# Designing a minibinder against HrtA

The starting design is a 74-residue helical minibinder that rests its second and third helices against HrtA, a putative hemin import ATP-binding protein from Bacillaceae.

Target sequence: MGNFPLVLNQINKSFNDGDKSIKILKDLSFSVKKGELAAVIGPSGSGKSTFLSIAGALLTPDDGNIFINGKDVSGLSDFQKADVRLHSIGYIFQTSNLVPYLKVEEQLGLVLKMANHNTEEKSDHVRILLISVGMEHRSSHYPHQLSGGEKQRVAIARAFANDPDIILADEPTASLDSNRSAAITGLISRIVKKKNKAGIIVTHDEGVLPFCDRIYAMQDGQLLEQTTKRGTNNESVQ

Starting binder: EESRAERLLGRVLDAIARGDRSLETFDLAARALAEFARADDDDDDDERLRSFRMAHDVYQFFSQNYPDYLRRLQ

Co-folded model of the target and the binder:
């Protein structure tokens, strides 16, 4: 079935810049279905991060509706939104935001504990998650002992830990070289596909596009799906 | 009876309510979460879990977007 864990309907968002209001998102509608990884590209300041923050219930739109697993979350309390974010949405940010005082395995144990998973289930689940990102061998290490790429692998595992239906990645590779960027994006894509998740990557790095199923450009406060030209030359009369 | 994690959480939430976005506040949040992560799971009720979920939310999102987030709130 064409299940859509995330649907944005006619989203508007403005910010004040002094005495003036600047409209960043303009009647924006978007959906992503299970098993699909969408890319949102565009320049800095185009509204990509605003879009993702609204999709993730981090930022309230001025108008429009956000549906997560079929529920309109726009009217929820801050507590209820935090609960939705914990259970339904996995986040991957440009920086890993690992808790510096926790081991790798404890990073995952924390989010599982907040979701009230039982202790017996947690140990096996943590191991499986770390294997899936190639970090089982570093389970007892602290963040300061990890490379940037290793920190992001742990952050990816954390994003999937509570088995959310939605994965949101905000510039997940912006601080990595091109080889590591491809590895991280490929990892996100594989897990999204394997676990049948709805995924969005916002980025200005077009190197991520081969790993994505649908590609959108942020333009004039809206998302425009990109079309791929196939095999045709620029037509000239000459 | 208050746990160490609950005392640290109370300080974090008070600081956030005052609008304190200092690095000290984020470090306090990280320490509160670490204490929570290592504490035994007994007597975790929904309200207690909700409070730590909010602290995690603050740590996760504010530390990521601290400079940009503050500019947008002005």
């Amino acid at each position: 079935m064409g299940n859509f864990p995330l649907v944005l309907n006619q989203i508007n968002k403005s910010f004040n810049d002094g005495d003036k209001s600047i409209k960043i998102l303009k009647d924006l509608s978007f959906s992503v279905k299970k098993g699909e990884l969408a890319a949102v590209i565009g320049p800095s300041g185009s509204g990509k991060s605003t879009f993702l923050s609204i999709a993730g219930a981090l930022l309230t739109p001025d108008d429009g509706n956000i549906f997560i697993n079929g529920k309109d979350v726009s009217g929820l309390s801050d507590f209820q939104k935090a609960d939705v974010r914990l259970h339904s949405i996995g986040y991957i940010f440009q920086t890993s935001n690992l808790v510096p005082y926790l081991k790798v395995e404890e990073q995952l144990g924390l989010v599982l504990k907040m979701a009230n998973h039982n202790t017996e289930e947690k140990s096996d689940h943590v191991r499986i998650l770390l294997i899936s990102v190639g970090m089982e061998h570093r389970s007892s290490h602290y963040p300061h002992q990890l490379s940037g790429g290793e920190k992001q692998r742990v952050a990816i595992a954390r994003a999937f830990a509570n088995d959310p239906d939605i994965i949101l990645a905000d510039e997940p590779t912006a601080s990595l070289d091109s080889n590591r960027s491809a590895a991280i994006t490929g990892l996100i894509s594989r897990i999204v596909k394997k676990k049948n998740k709805a995924g969005i990557i916002v980025t200005h790095d077009e190197g991520v596009l081969p790993f994505c199923d649908r590609i959108y450009a942020m333009q004039d406060g809206q998302l425009l799906e990109q079309t791929t030209k196939r095999g045709t030359n620029n037509e000239s009369v000459q | 009876e208050e746990s160490r994690a609950e005392r640290l959480l109370g300080r974090v939430l008070d600081a956030i309510a005052r609008g304190d976005r200092s690095l000290e506040t984020f470090d306090l949040a990280a320490r509160a979460l670490a204490e929570f992560a290592r504490a035994d799971d007994d007597d975790d009720d929904d309200e207690r879990l909700r409070s730590f979920r909010m602290a995690h939310d603050v740590y996760q999102f504010f530390s990521q977007n601290y400079p940009d987030y503050l500019r947008r709130l002005q």

Binder helix 2 lies along target Y101, L102 and L110, the following loop meets target K113, and helix 3 reaches from target M114 to F93 and N97. All structures and binding outcomes here come from computation, not measurement. Every edit is to the binder, and each variant is built on and compared with the best design so far.

## 1. D27I + L33F

D27 hydrogen-bonds to and packs against target Y101, while L33 grazes target L110. What happens when both become more hydrophobic?

The predicted effect is strongly negative, and no reliable pose emerges. A lost hydrogen bond or crowding by the new ring could be responsible.

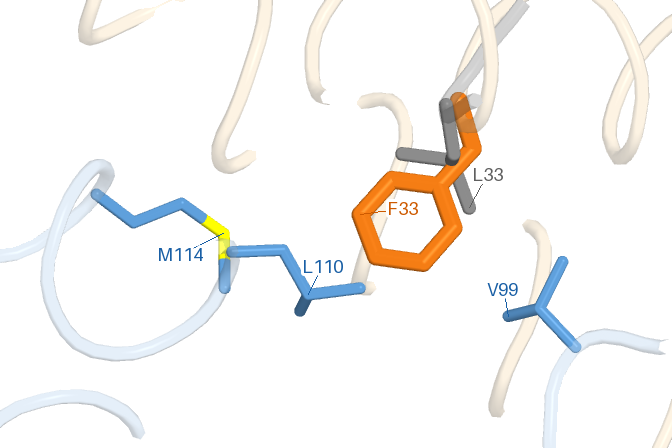
L33F near target V99, L110 and M114, with the old side chain gray, the new one orange and target residues blue. Here and below, any dashes link polar atoms that lie close in one sampled model; the text counts only contacts that most of the models share.

## 2. R31F

R31 lies against target Y101. How does an aromatic ring fare there?

It is expected to hurt. F31 still meets Y101, but binder Q60 loses its packing on target F93. Flexible, polar arginine may suit this spot better, though the contacts give no clear cause.

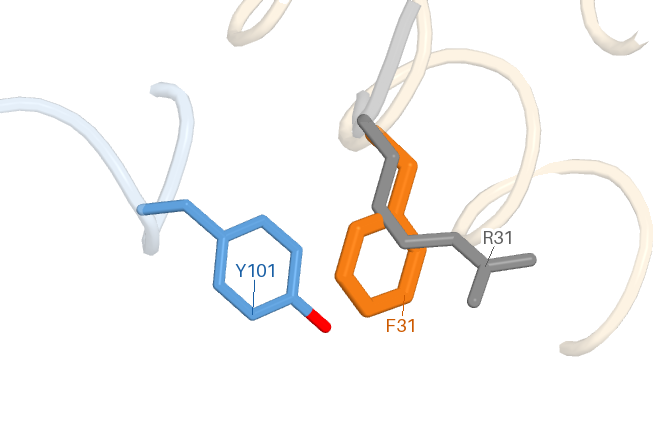
R31F beside target Y101.

## 3. R38E + R50V

R38 hydrogen-bonds to the backbone of target Y101 and forms a salt bridge with target E106. R50 packs on target F79. What follows from replacing both arginines?

The variant is inferior by the score. V50 still touches F79, while E38 trades its polar contacts for packing on target L102. Its negative charge sits near E106, so repulsion is a plausible contributor.

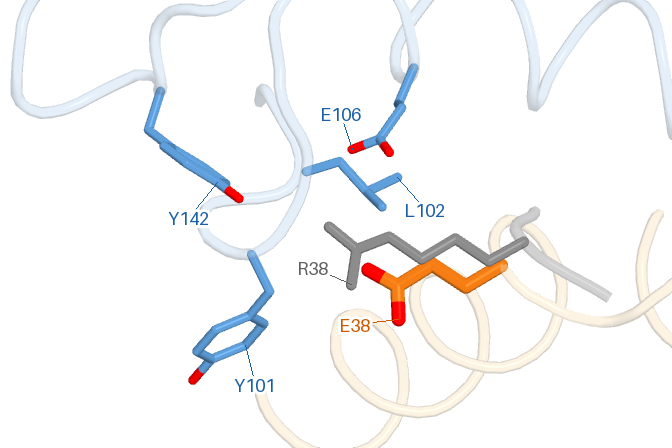
R38E with target Y101, L102, E106 and Y142.

## 4. A30V + A37D

A30 sits against target Y101, and A37 against target L102 and L110. How do a branched side chain and an acid compare with these alanines?

They are expected to hurt badly, and the model finds no dependable pose. Burying a charge between leucines is probably costly, but valine could also crowd position 30.

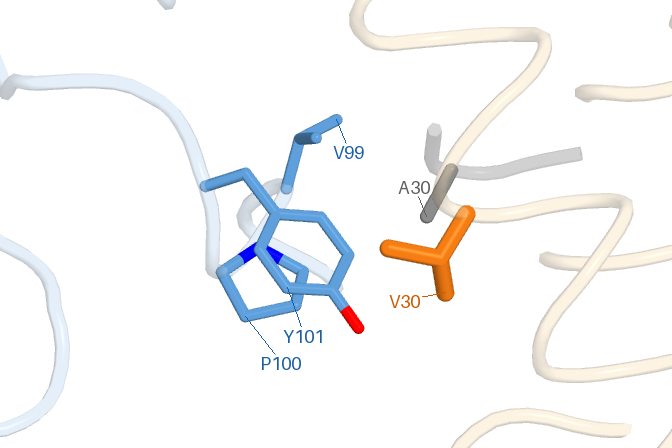
A30V, laid onto the earlier design's pose, with target V99, P100 and Y101.

## 5. H56F + Y59F

H56 packs on target M114. Y59 touches target V99 and hydrogen-bonds to the backbone of target L98. What does phenylalanine do at both positions?

The result is far superior by the score, and both edits are carried forward. F56 covers target L110 and M114, while F59 lies along target N97, L98, V99 and P100. Binder L33, F52 and L70 gain packing too, although Q60 and F61 lose some contact. Fuller coverage of this largely nonpolar surface apparently outweighs the lost hydrogen bonds, but neither edit can be credited alone.

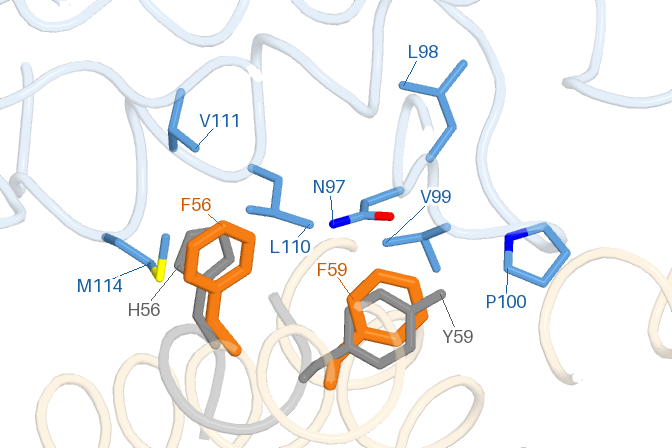
H56F and Y59F with target N97, L98, V99, P100, L110, V111 and M114.

## 6. F36H

F36 makes a backbone hydrogen bond to target K113. What does a smaller, polar ring change?

The predicted effect is large and negative. H36 keeps the bond and packs on K113, but binder L33 and L70 lose touch with target V99 and P100, respectively. Phenylalanine may help hold the helices in position.

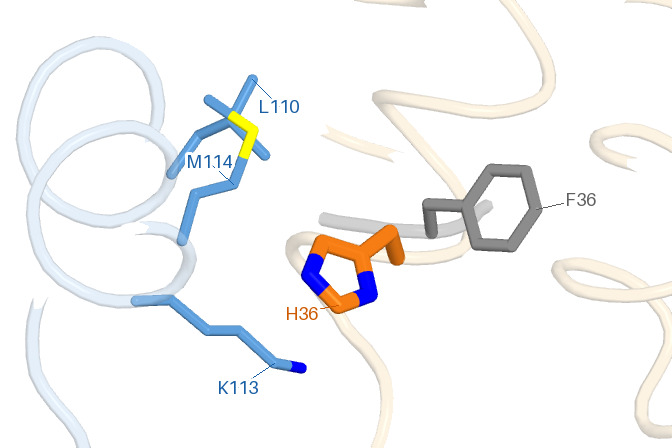
F36H near target L110, K113 and M114.

## 7. A30P + R50A

A30 packs on target Y101, and R50 on target F79. How do proline and alanine perform in their places?

This pair is far inferior by the score. A50 retains contact with F79, but P30 only brushes target V99, P100 and Y101, and binder F59 and L70 come away from P100. Proline lacks the backbone NH a helix relies on, so distortion of helix 2 is a likely factor.

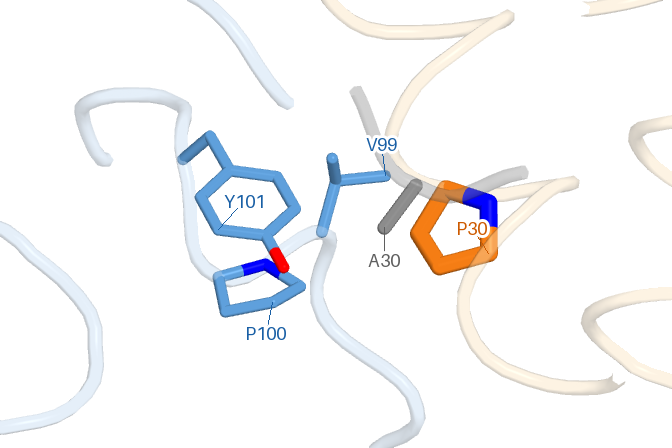
A30P with target V99, P100 and Y101.

## 8. A37V + Q60E

A37 rests on target L102 and L110, and Q60 hydrogen-bonds to target N97. What comes of enlarging one and charging the other?

The score is essentially unchanged, and neither edit is kept. V37 maintains its packing and adds a backbone hydrogen bond to target K113, while E60 only skims target F93 and N97. Both edits may be tolerated, or a gain may offset a loss.

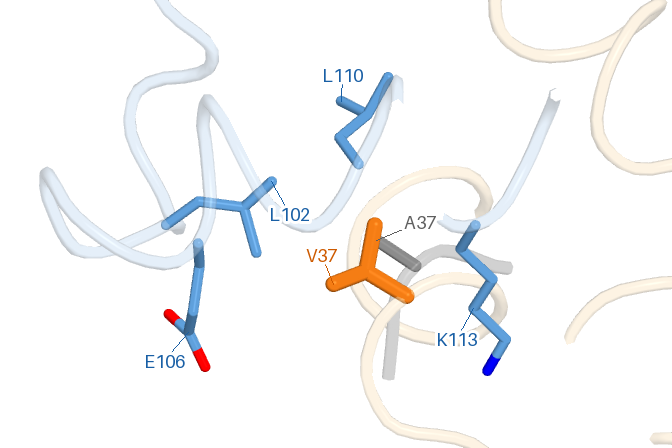
A37V with target L102, E106, L110 and K113.

## 9. L73I

L73, in helix 4, packs on target P100. Does moving its branch point matter?

The predicted effect is neutral, so leucine stays. I73 adds packing and a backbone hydrogen bond with target Y101, but binder L33 and F52 lose contact with target V99 and M114, respectively. These changes may cancel.

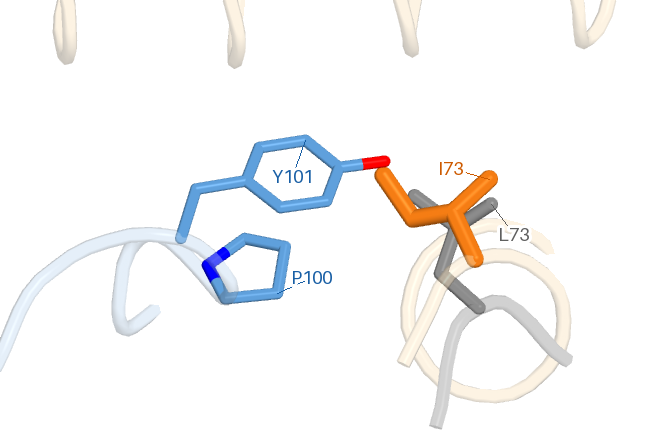
L73I beside target P100 and Y101.

## 10. Q60E + S63Q

Q60 hydrogen-bonds to target N97, and S63 packs against it. How does an acid at 60 combine with a longer side chain at 63?

The combination is expected to hurt greatly. E60 packs on target F93, makes a backbone hydrogen bond to N97 and forms a salt bridge with target R158. However, Q63 finds no stable contact, and binder L33, F52 and L70 lose packing. Because Q60E appeared in the neutral variant 8, suspicion falls on S63Q.

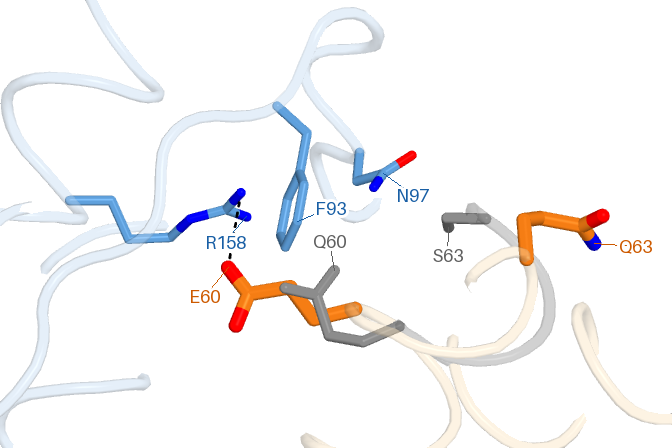
Q60E and S63Q with target F93, N97 and R158.

## 11. D41Y + S63Q

Loop residue D41 hydrogen-bonds to target T119 and forms a salt bridge with target K122, while S63 touches target N97. What is the effect of enlarging both?

By the score, the variant is much inferior. Y41 gives up those polar contacts and just grazes target K113. Q63 still packs on N97 here, so the loss of the acid may matter. Both variants containing S63Q fare poorly, which suggests a preference for serine without isolating it.

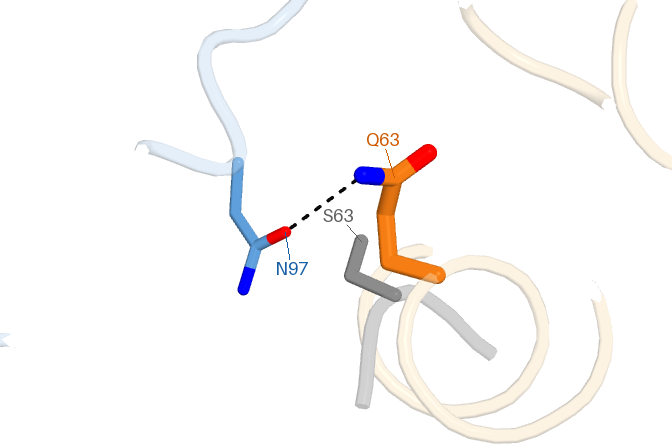
S63Q beside target N97.

## 12. A39V + F56W

A39 makes a backbone hydrogen bond to target K113, and F56 packs on target L110 and M114. What does extra bulk do here?

Its predicted effect is negative. V39 preserves the bond and W56 extends to target V111 and R158, but binder L33 loses target V99. Tryptophan may be too large for the site, or valine may strain the loop.

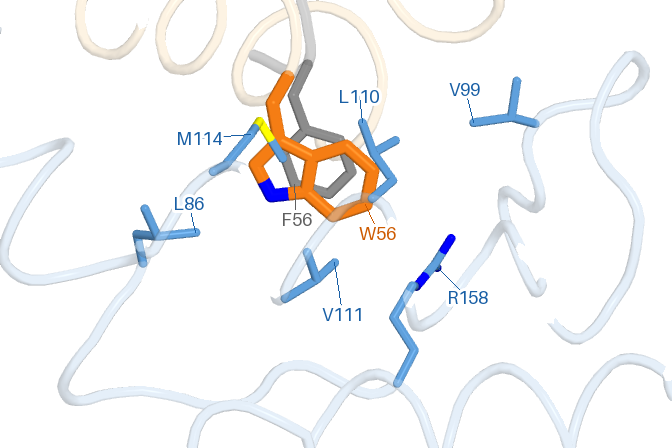
F56W with target L86, V99, L110, V111, M114 and R158.

## 13. F52M

F52 packs on target L110, K113 and M114. How does a flexible chain compare with its rigid ring?

Methionine is expected to help, and it joins the best design so far. M52 touches the same residues, so the contacts alone do not explain the gain. It may simply fit more comfortably beside binder F56.

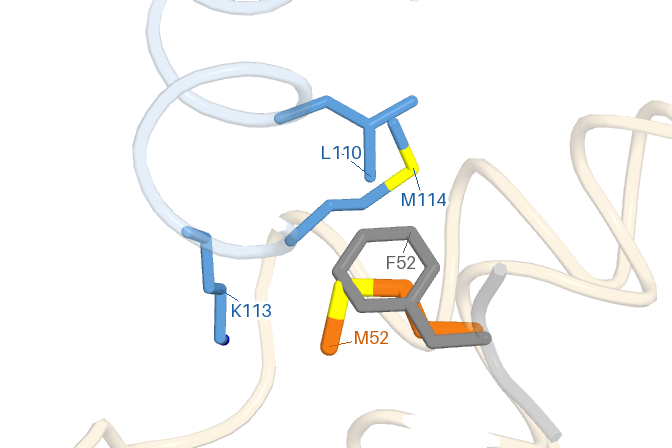
F52M with target L110, K113 and M114.

## 14. F26L

F26, in helix 2, has no lasting contact with the target. Does swapping it for leucine matter?

The variant is inferior by the score. L26 does not engage the target either, but contacts shift elsewhere: binder D44 and M52 lose target K113 and binder L33 loses target V99, while binder F36 and Q60 gain packing. The ring may support the binder's own fold.

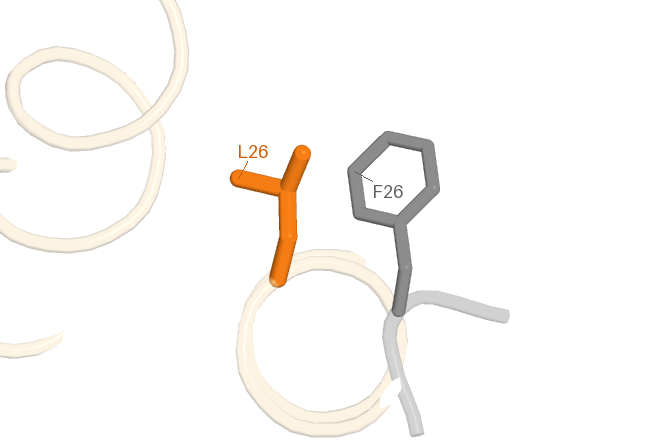
F26L, with no target residue close enough to be drawn.

## 15. R38H

R38 hydrogen-bonds to the backbone of target Y101 and pairs with the charge of target E106. How does histidine compare?

No appreciable effect is predicted, and arginine stays. H38 packs on target L102 and hydrogen-bonds to E106, although binder D27, A30 and L33 lose some packing. Read alongside variant 3, this suggests that a hydrogen-bond donor suffices opposite E106.

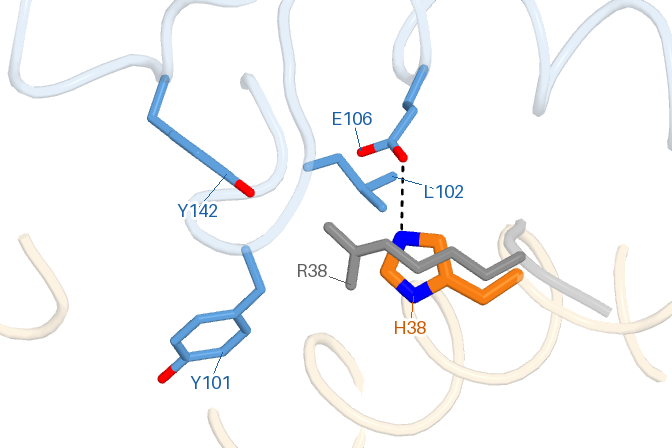
R38H with target Y101, L102, E106 and Y142.

## What HrtA wants from a binder

The best design overall carries F52M + H56F + Y59F. It is far superior to the start by the score, and its interface is predicted with confidence.

Final binder: EESRAERLLGRVLDAIARGDRSLETFDLAARALAEFARADDDDDDDERLRSMRMAFDVFQFFSQNYPDYLRRLQ

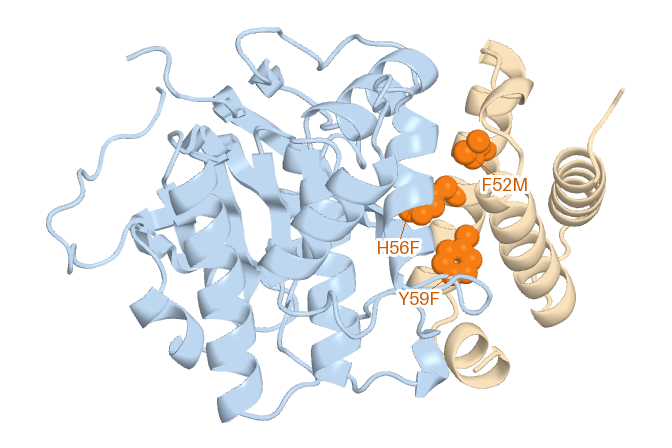
The final complex, with the target pale blue, the binder pale orange and side chains that differ from the start as orange spheres.

The predictions favor a nonpolar center. Binder M52 and F56 cover target L110 and M114, with methionine preferred to phenylalanine at 52. Binder F59 lies along target N97 to P100, flanked by binder L33, L70 and L73. Binder A30 and A37 fit against target Y101 and L102, and valine also appears acceptable at 37. Phenylalanine is favored at binder positions 26 and 36, probably for structural support.

Around this center, the predictions favor polar partners: binder D27 and R31 at target Y101, arginine or histidine at 38 opposite target E106, binder D41 near target K113 and K122, and small binder S63 beside target N97.

They argue against F31, H36 and L26 in the binder. Less certainly, since these came in paired edits, they discourage proline at 30, acids at 37 or 38, and extra bulk at 30, 33, 41, 56 or 63.